# Nanobody designs against an antibiotic biosynthesis monooxygenase from Alphaproteobacteria

Target sequence: MSGFVIIVDFRLKEGALAAFRPMIDANATASVRDEPGCRRFDVVEPEEEPGRILIYEIYDDAAAFEYHCRTPHFLNFDAQSAPLLNEKKIIRAALVCEGSS

Starting nanobody (VHH), numbered sequentially: QVQLVESGGGLVQAGGSLRLSCTASGRTLSDYNVAWFRQAPGKEREFLATVYAENGITYYMDSVKGRFTISRDKGKNTVYLQMDSLKPEDTAVYYCTARGSIFSVTLYWGQGTQVTVSS

Predicted starting complex, target first:
Amino acid sequence: MSGFVIIVDFRLKEGALAAFRPMIDANATASVRDEPGCRRFDVVEPEEEPGRILIYEIYDDAAAFEYHCRTPHFLNFDAQSAPLLNEKKIIRAALVCEGSS
Amino acid sequence: QVQLVESGGGLVQAGGSLRLSCTASGRTLSDYNVAWFRQAPGKEREFLATVYAENGITYYMDSVKGRFTISRDKGKNTVYLQMDSLKPEDTAVYYCTARGSIFSVTLYWGQGTQVTVSS
Repeated sequence: MSGFVIIVDFRLKEGALAAFRPMIDANATASVRDEPGCRRFDVVEPEEEPGRILIYEIYDDAAAFEYHCRTPHFLNFDAQSAPLLNEKKIIRAALVCEGSS
Repeated sequence: QVQLVESGGGLVQAGGSLRLSCTASGRTLSDYNVAWFRQAPGKEREFLATVYAENGITYYMDSVKGRFTISRDKGKNTVYLQMDSLKPEDTAVYYCTARGSIFSVTLYWGQGTQVTVSS
């Protein structure tokens, strides 16, 4: 079964990383734990790019992502983090090959 | 291009109530996700409650859930924060914010309104 991929590129305001990480980490954990349609939610820090966070998310389909956007853990993250952001870029994609065993 | 004005703040005794209003000029506020934040002296800014434009979903932080109610009056282009059972620790400057979507980083802020809860 193919998946629906969301990639998010956050660029944070100066000094915001320490506040942002607990927020996004909690959203990531709750998404995988509580959403049947969330297969993966990784929080990634690029090397030597302070204040940048990348998110790699896999859902069953676009409807599962829409469900994610209405969950309490997403709403909490979205509202709290909004003042901390300089940029937010979102890519929606199909999972065409998963390099697993 | 959205200018927000908060009103309704003031001095109130513990256990009392206040209703804050957030109004907009220049644009229709009903098209925006609206959130209330507060900042007490010497403390970090704190998110309290939000109402989303698309579906009307509300969300509250645990610290205010059951005591505060956010609501929208589309006819008056206004969002309210009803604050009941106020405590001295609710003393802060309260800010209304507006954002066009969950994908937007542009966050409009009001100037804030002072709420002081005496013991």

All structures and outcomes here were computed, and none has been tested experimentally.

## 1. T50V/R99P/L107Q

When T50V/R99P/L107Q was put into the starting binder, predicted affinity fell sharply. No reliable complex emerged. In CDR3, R99 had formed a salt bridge with target D78 and touched A82, while L107 had rested on target A82 and P83. Proline cannot pair with a carboxylate and glutamine suits a nonpolar patch poorly, so either could have contributed. T50, in CDR2, had only grazed target A79. The starting binder remained the template, the best design so far.

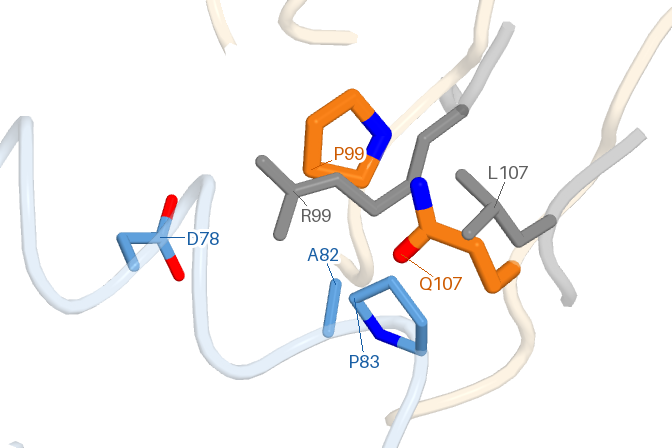
L107Q and R99P near target D78, A82 and P83, with old side chains gray, new ones orange and target residues blue. The close-ups each come from a single predicted structure, whose polar contacts are dashed; a bond that most other predictions lack is treated as absent in the text.

## 2. Y52W/F103I

Y52W/F103I seemed to enhance predicted affinity. In CDR2, Y52 had touched target L75 and hydrogen-bonded to D78. Tryptophan gave up that bond but covered a wider nonpolar patch of C69, F74 and L75. In CDR3, I103 kept the contact that phenylalanine had made with target I90. Neither mutation could be credited alone, and both entered the template.

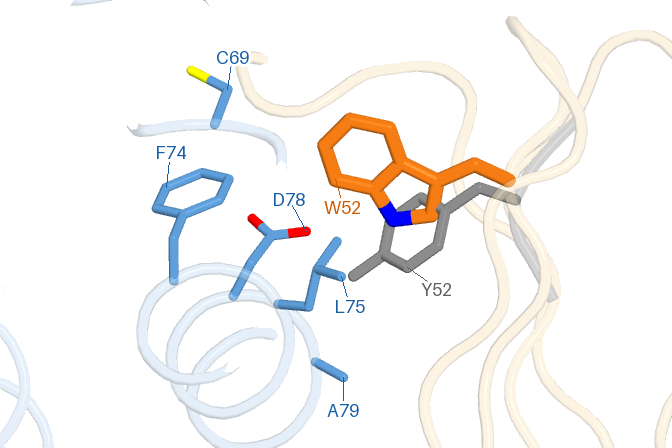
Y52W with target C69, F74, L75, D78 and A79.

## 3. I103Y

Carrying I103Y, the binder was predicted to attach more firmly. Tyrosine still lay against I90 on the target's strand and added a hydrogen bond to nearby R92. A ring with a polar tip probably suited this pairing of a hydrophobic residue and a charged one. Y103 was carried forward.

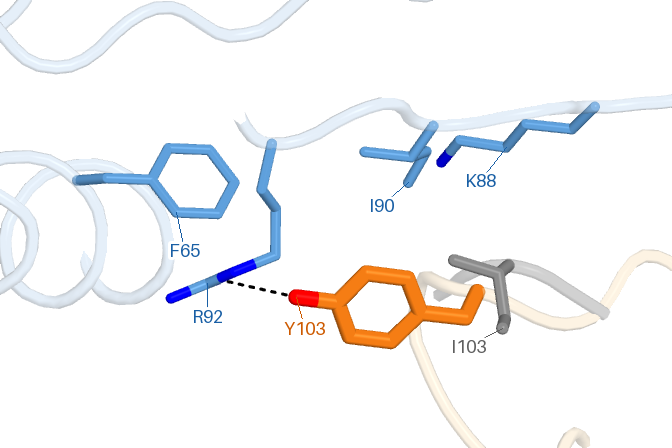
I103Y with target F65, K88, I90 and R92.

## 4. Y32F/Y103F

The Y32F/Y103F variant was expected to bind much less tightly than the template. The model could not place it with confidence. Each mutation removed a hydroxyl, which at position 103 had bonded to target R92. Y32, in CDR1, had no consistent target contact, though it may have supported the binder's loops. Their effects could not be separated, and both were dropped.

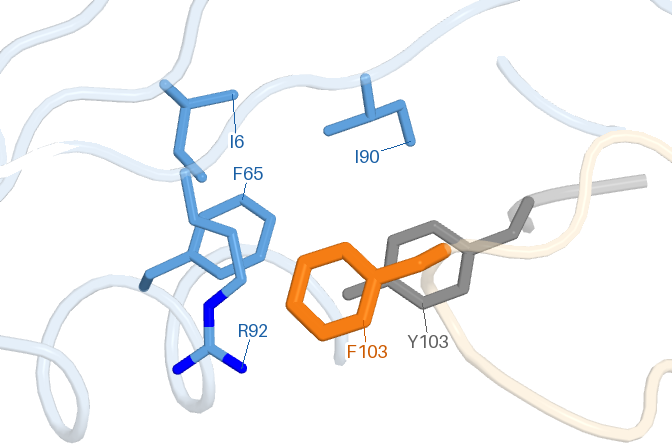
Y103F with target I6, F65, I90 and R92.

## 5. V105N

With V105N in the binder, predicted affinity dropped steeply. V105, in CDR3, had nestled against target L85, E87 and K88, where a loop runs into a strand, and the mutant gave no dependable complex. Valine is nonpolar and favors an extended backbone, and asparagine probably lost both advantages. The template kept V105.

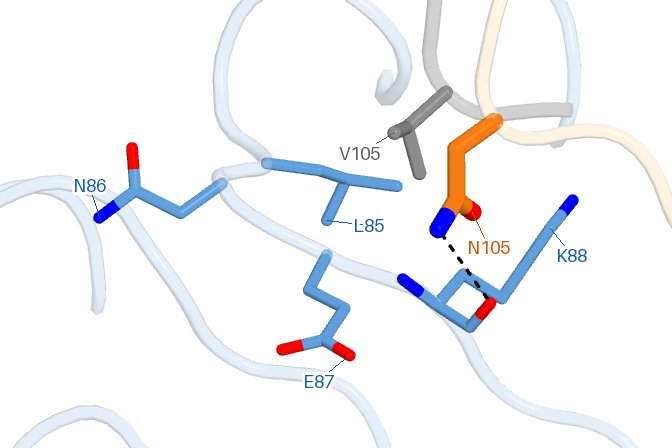
V105N with target L85, N86, E87 and K88.

## 6. W52L/Y59A/I102Y

W52L/Y59A/I102Y appeared to diminish predicted affinity. Both CDR2 positions were left touching only target L75: position 52 lost C69 and F74, and position 59 lost P72 and N76. In CDR3, Y102 kept isoleucine's contact with target F74 and its backbone hydrogen bond to K88, and also reached I90. Thinner coverage of the helical surface may have outweighed that addition. None was retained.

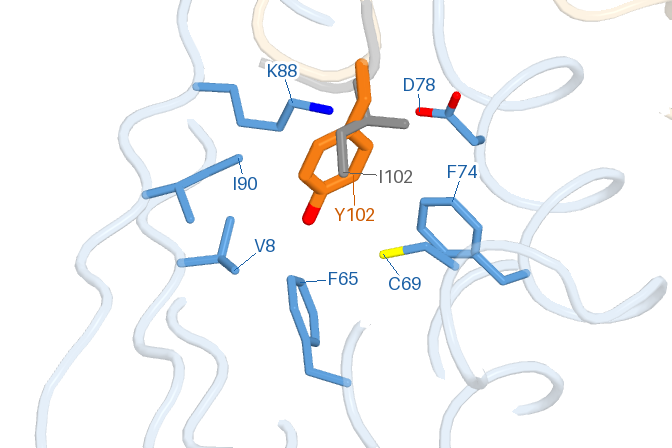
I102Y with target V8, F65, C69, F74, D78, K88 and I90.

## 7. Y59K

Carrying Y59K, the binder was modelled as attaching far less firmly. Tyrosine had spanned target P72, L75 and N76, whereas lysine touched only P72. The nanobody also changed position, with framework F37 leaving target P83 and framework F47 leaving A79 and Q80. The flat ring probably helped seat the binder in a way that a flexible, charged chain could not. Y59 stayed.

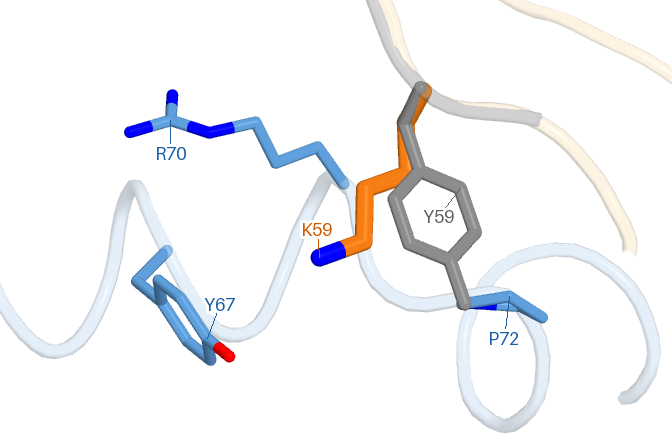
Y59K with target Y67, R70 and P72, the old binder superimposed on the new pose.

## 8. E54H/I57L/Y59D

The E54H/I57L/Y59D variant was predicted to bind much more weakly than the template. Among these CDR2 positions, 54 had no lasting target contact before or after, and L57 only brushed target R70, where isoleucine had touched both R70 and L75. D59 formed a salt bridge with R70 but gave up P72, L75 and N76. The binder moved as in design 7, again suggesting that the missing ring mattered. The template was unchanged.

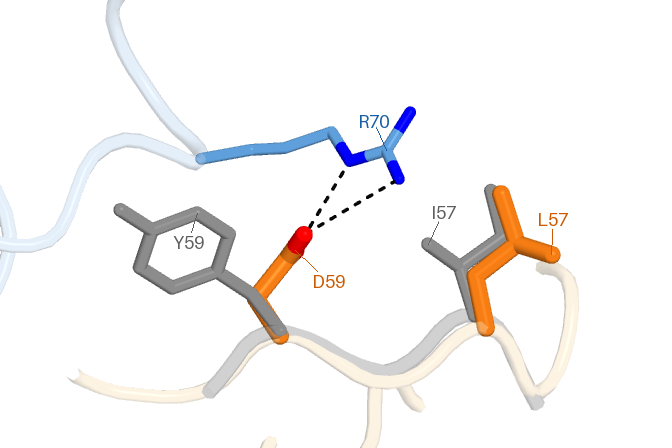
Y59D and I57L near target R70, the old binder overlaid on the new pose.

## 9. N55E/I57L/R99K

When N55E/I57L/R99K was introduced, predicted affinity rose. In CDR2, N55 had scarcely reached target R70, and glutamate formed a salt bridge with it. L57 kept contact with R70 but not L75. K99 preserved the salt bridge to target D78 and the contact with A82. It lost arginine's hydrogen bond to the D78 backbone, but also its close approach to positively charged target K88. Better charge matching was a plausible cause, though no mutation was isolated. All three joined the template.

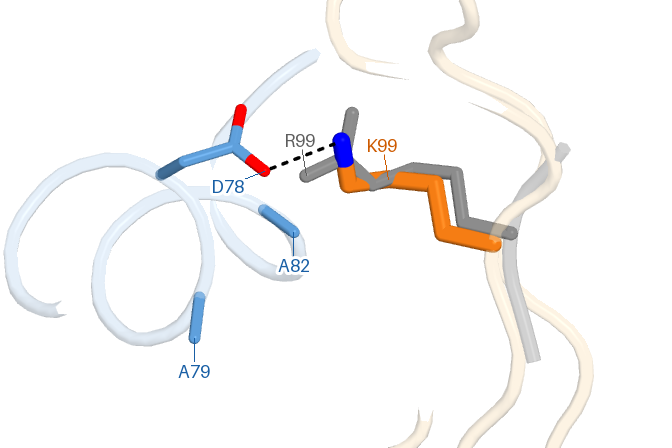
R99K with target D78, A79 and A82.

## 10. K99R/Y103F

K99R/Y103F seemed to reduce predicted affinity greatly. R99 kept the salt bridge with target D78 and regained the backbone bond, but lost A82 and again sat close to the like charge of K88. F103 touched target I90 and R92 without tyrosine's hydrogen bond. Either repulsion or the missing hydroxyl could have hurt, and neither mutation was kept.

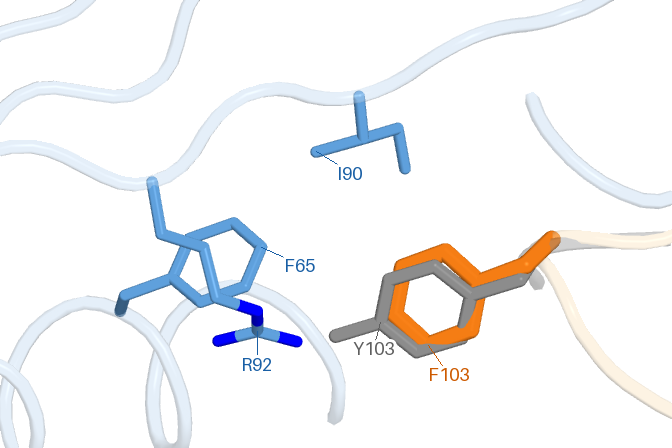
Y103F with target F65, I90 and R92.

## 11. W52N

Carrying W52N, the binder was expected to attach more firmly. Asparagine touched only target L75, giving up tryptophan's contacts with C69 and F74. Elsewhere, binder T50 gained L75 as Y59 lost it, and binder I102 gained target I90. The smaller residue may have let its neighbors settle better, although the contacts did not clearly explain the improvement. This became the template.

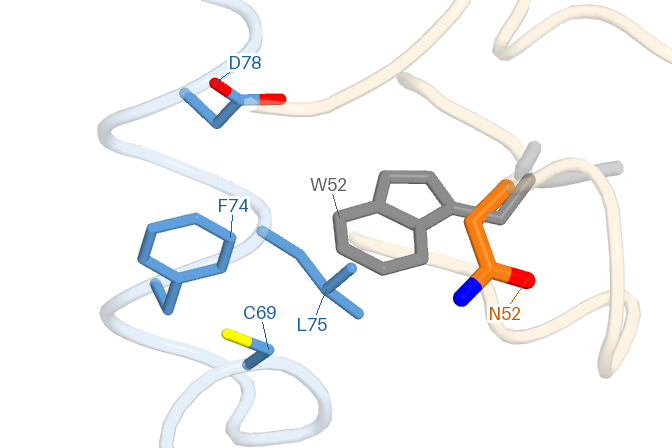
W52N with target C69, F74, L75 and D78.

## 12. L57F/Y103F/L107I

The L57F/Y103F/L107I variant was predicted to bind far less tightly than the template. F57 still touched target R70, I107 still touched A82 and P83, and F103 still touched I90. The one evident loss was the hydrogen bond to target R92, but the altered shapes at 57 and 107 could also have mattered. All three were discarded.

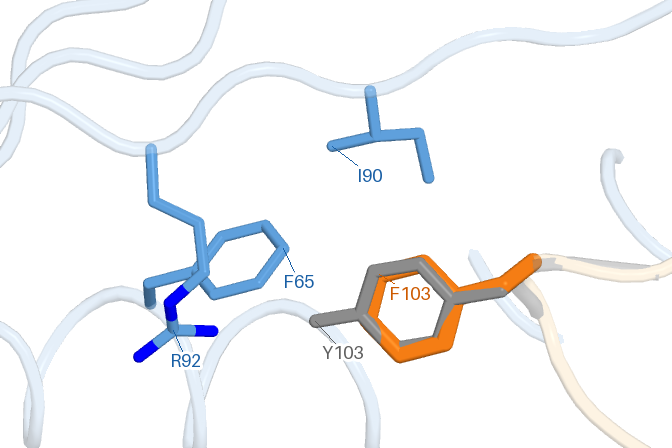
Y103F beside target F65, I90 and R92.

## 13. N52G

With N52G in place, predicted affinity fell sharply. Glycine made only faint contact with target L75. Binder E55 and L57 both lost target R70, salt bridge included, and binder K99 came close to the like charge of target K88. Removing the side chain may have loosened CDR2, suggesting a limit to how small position 52 could be. N52 was retained.

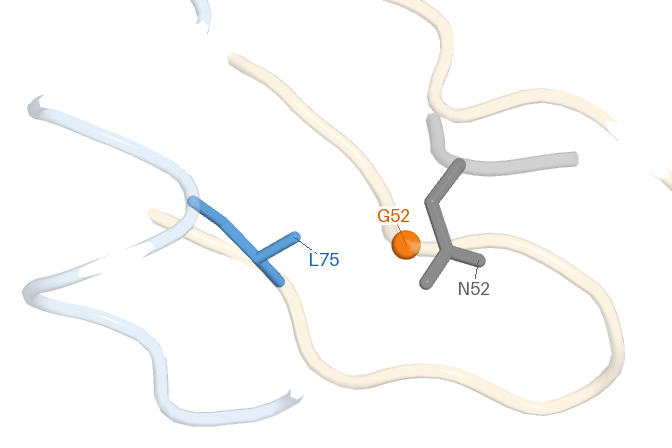
N52G with target L75.

## 14. E55Y

E55Y seemed to leave predicted affinity about the same. Tyrosine stayed against target R70 but could not form glutamate's salt bridge. An aromatic ring can lie favorably along an arginine, which may have compensated, or the bridge may have contributed little. The template kept E55.

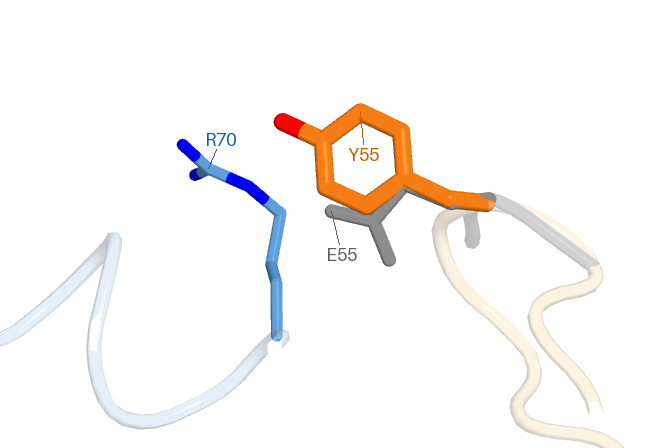
E55Y with target R70.

## 15. L57E/Y103S

Carrying L57E/Y103S, the binder was predicted to attach much less firmly. E57 touched target R70 without forming a salt bridge, and binder E55 lost its own, so a second acid brought no extra charge pairing. S103 only skimmed target K88 and I90 and made no bond to R92, its hydroxyl presumably on too short a side chain. Both were rejected.

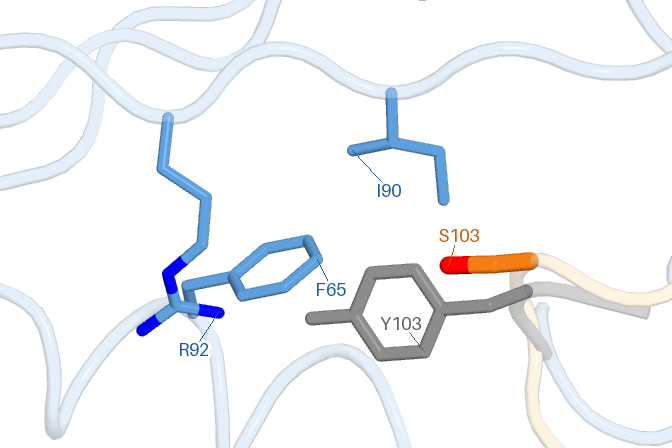
Y103S with target F65, I90 and R92.

## 16. L57W

Taken alone, L57W was expected to bind far less tightly than the template. Tryptophan kept target R70 and added L75, but framework F37 slipped from target P83 to A79 and Q80, which framework F47 lost. The bulky ring probably gained its local contact at the expense of the wider fit. L57 stayed.

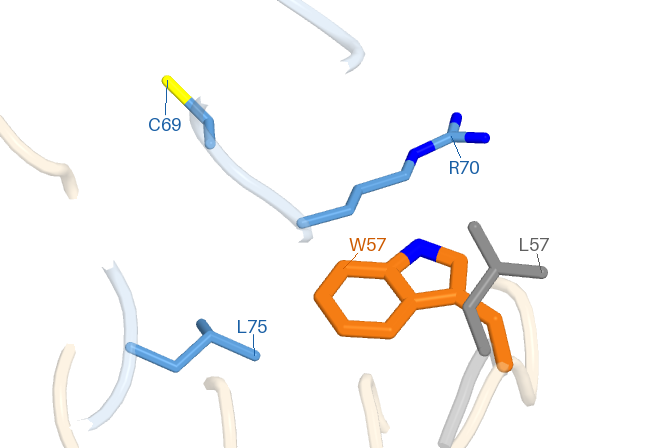
L57W with target C69, R70 and L75, the old binder superimposed on the new pose.

## 17. L57I/Y59K/L107Q

When L57I/Y59K/L107Q was put into the binder, predicted affinity dropped steeply. No trustworthy binding geometry was found. L57 had touched target R70, Y59 had covered P72 and N76, and L107 had covered A82 and P83. Y59K was the likeliest cause, given its effect alone in design 7, while isoleucine at 57 had been present in earlier templates. None was carried forward.

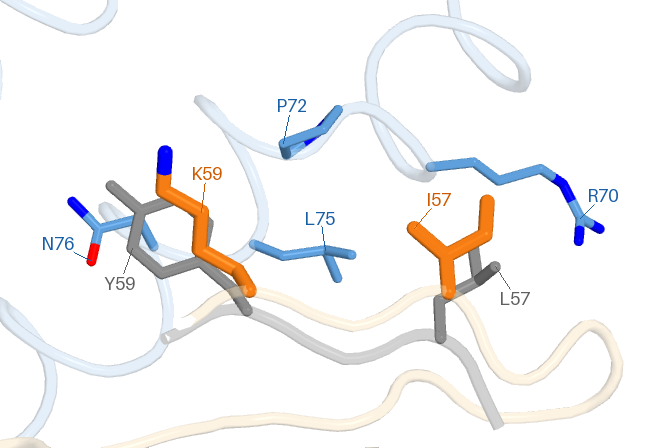
Y59K and L57I with target R70, P72, L75 and N76.

## 18. Y103W

Y103W appeared to leave predicted affinity essentially intact. Tryptophan kept target I90 and lost the hydrogen bond to R92, but reached F65. Neighboring binder I102 gave up target F65 and I90 and touched D78 instead. The larger ring may have made up for the bond, which was therefore not indispensable. The template kept Y103.

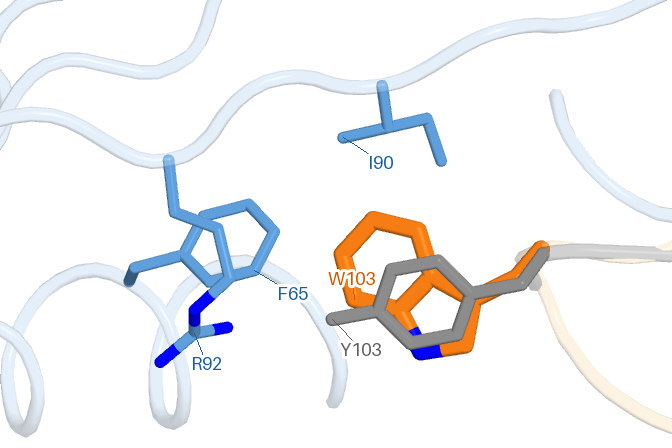
Y103W with target F65, I90 and R92.

## 19. L57K

Carrying L57K, the binder was modelled as attaching far less firmly. Leucine had rested against target R70, whereas lysine made only glancing contact with R70 and L75. A positive charge beside arginine, together with poorer nonpolar packing, probably accounted for the loss. The mutation was dropped.

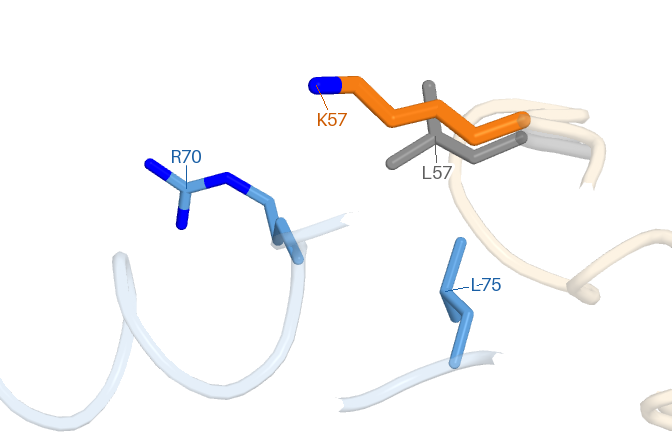
L57K with target R70 and L75.

## Best design and what the predictions favor

Design 11 was the best overall, with a confidently modelled interface and predicted binding far stronger than at the start. It differed from the starting nanobody by Y52N/N55E/I57L/R99K/F103Y.

Final sequence: QVQLVESGGGLVQAGGSLRLSCTASGRTLSDYNVAWFRQAPGKEREFLATVNAEEGLTYYMDSVKGRFTISRDKGKNTVYLQMDSLKPEDTAVYYCTAKGSIYSVTLYWGQGTQVTVSS

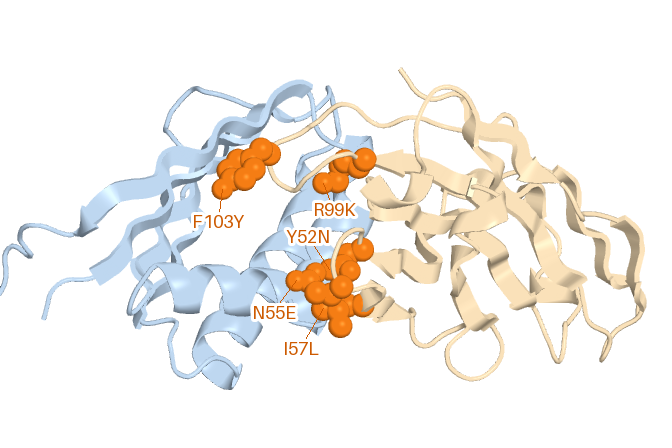
The whole final complex, with the target pale blue, the binder pale orange and side chains that differ from the start as orange spheres.

On the target's helical surface, the predictions favored tyrosine at binder position 59, over P72 and N76, and a modest side chain at 52, against L75, where asparagine beat both tryptophan and glycine. Target R70 was best served by leucine at 57, with glutamate or tyrosine at 55. Binder F37, F47, L107 and W109 covered the stretch from target A79 to P83, although none was mutated alone.

In CDR3, the predictions favored a positive charge at 99 that paired with target D78 while staying clear of K88, as lysine did in the best design. Along the target's strand, they favored valine at 105 and tyrosine or tryptophan at 103, over I90. Binder I102 linked the two surfaces, touching target F65, F74 and I90 and bonding to K88 through the backbone.

The clearest mutations to avoid were lysine at 59, lysine or tryptophan at 57, glycine at 52 and asparagine at 105. Phenylalanine in place of Y103 also fared badly each time, though always alongside other mutations. Above all, the predictions favored preserving the way the whole nanobody sat on the target, since a new contact or salt bridge did not compensate when the framework was displaced.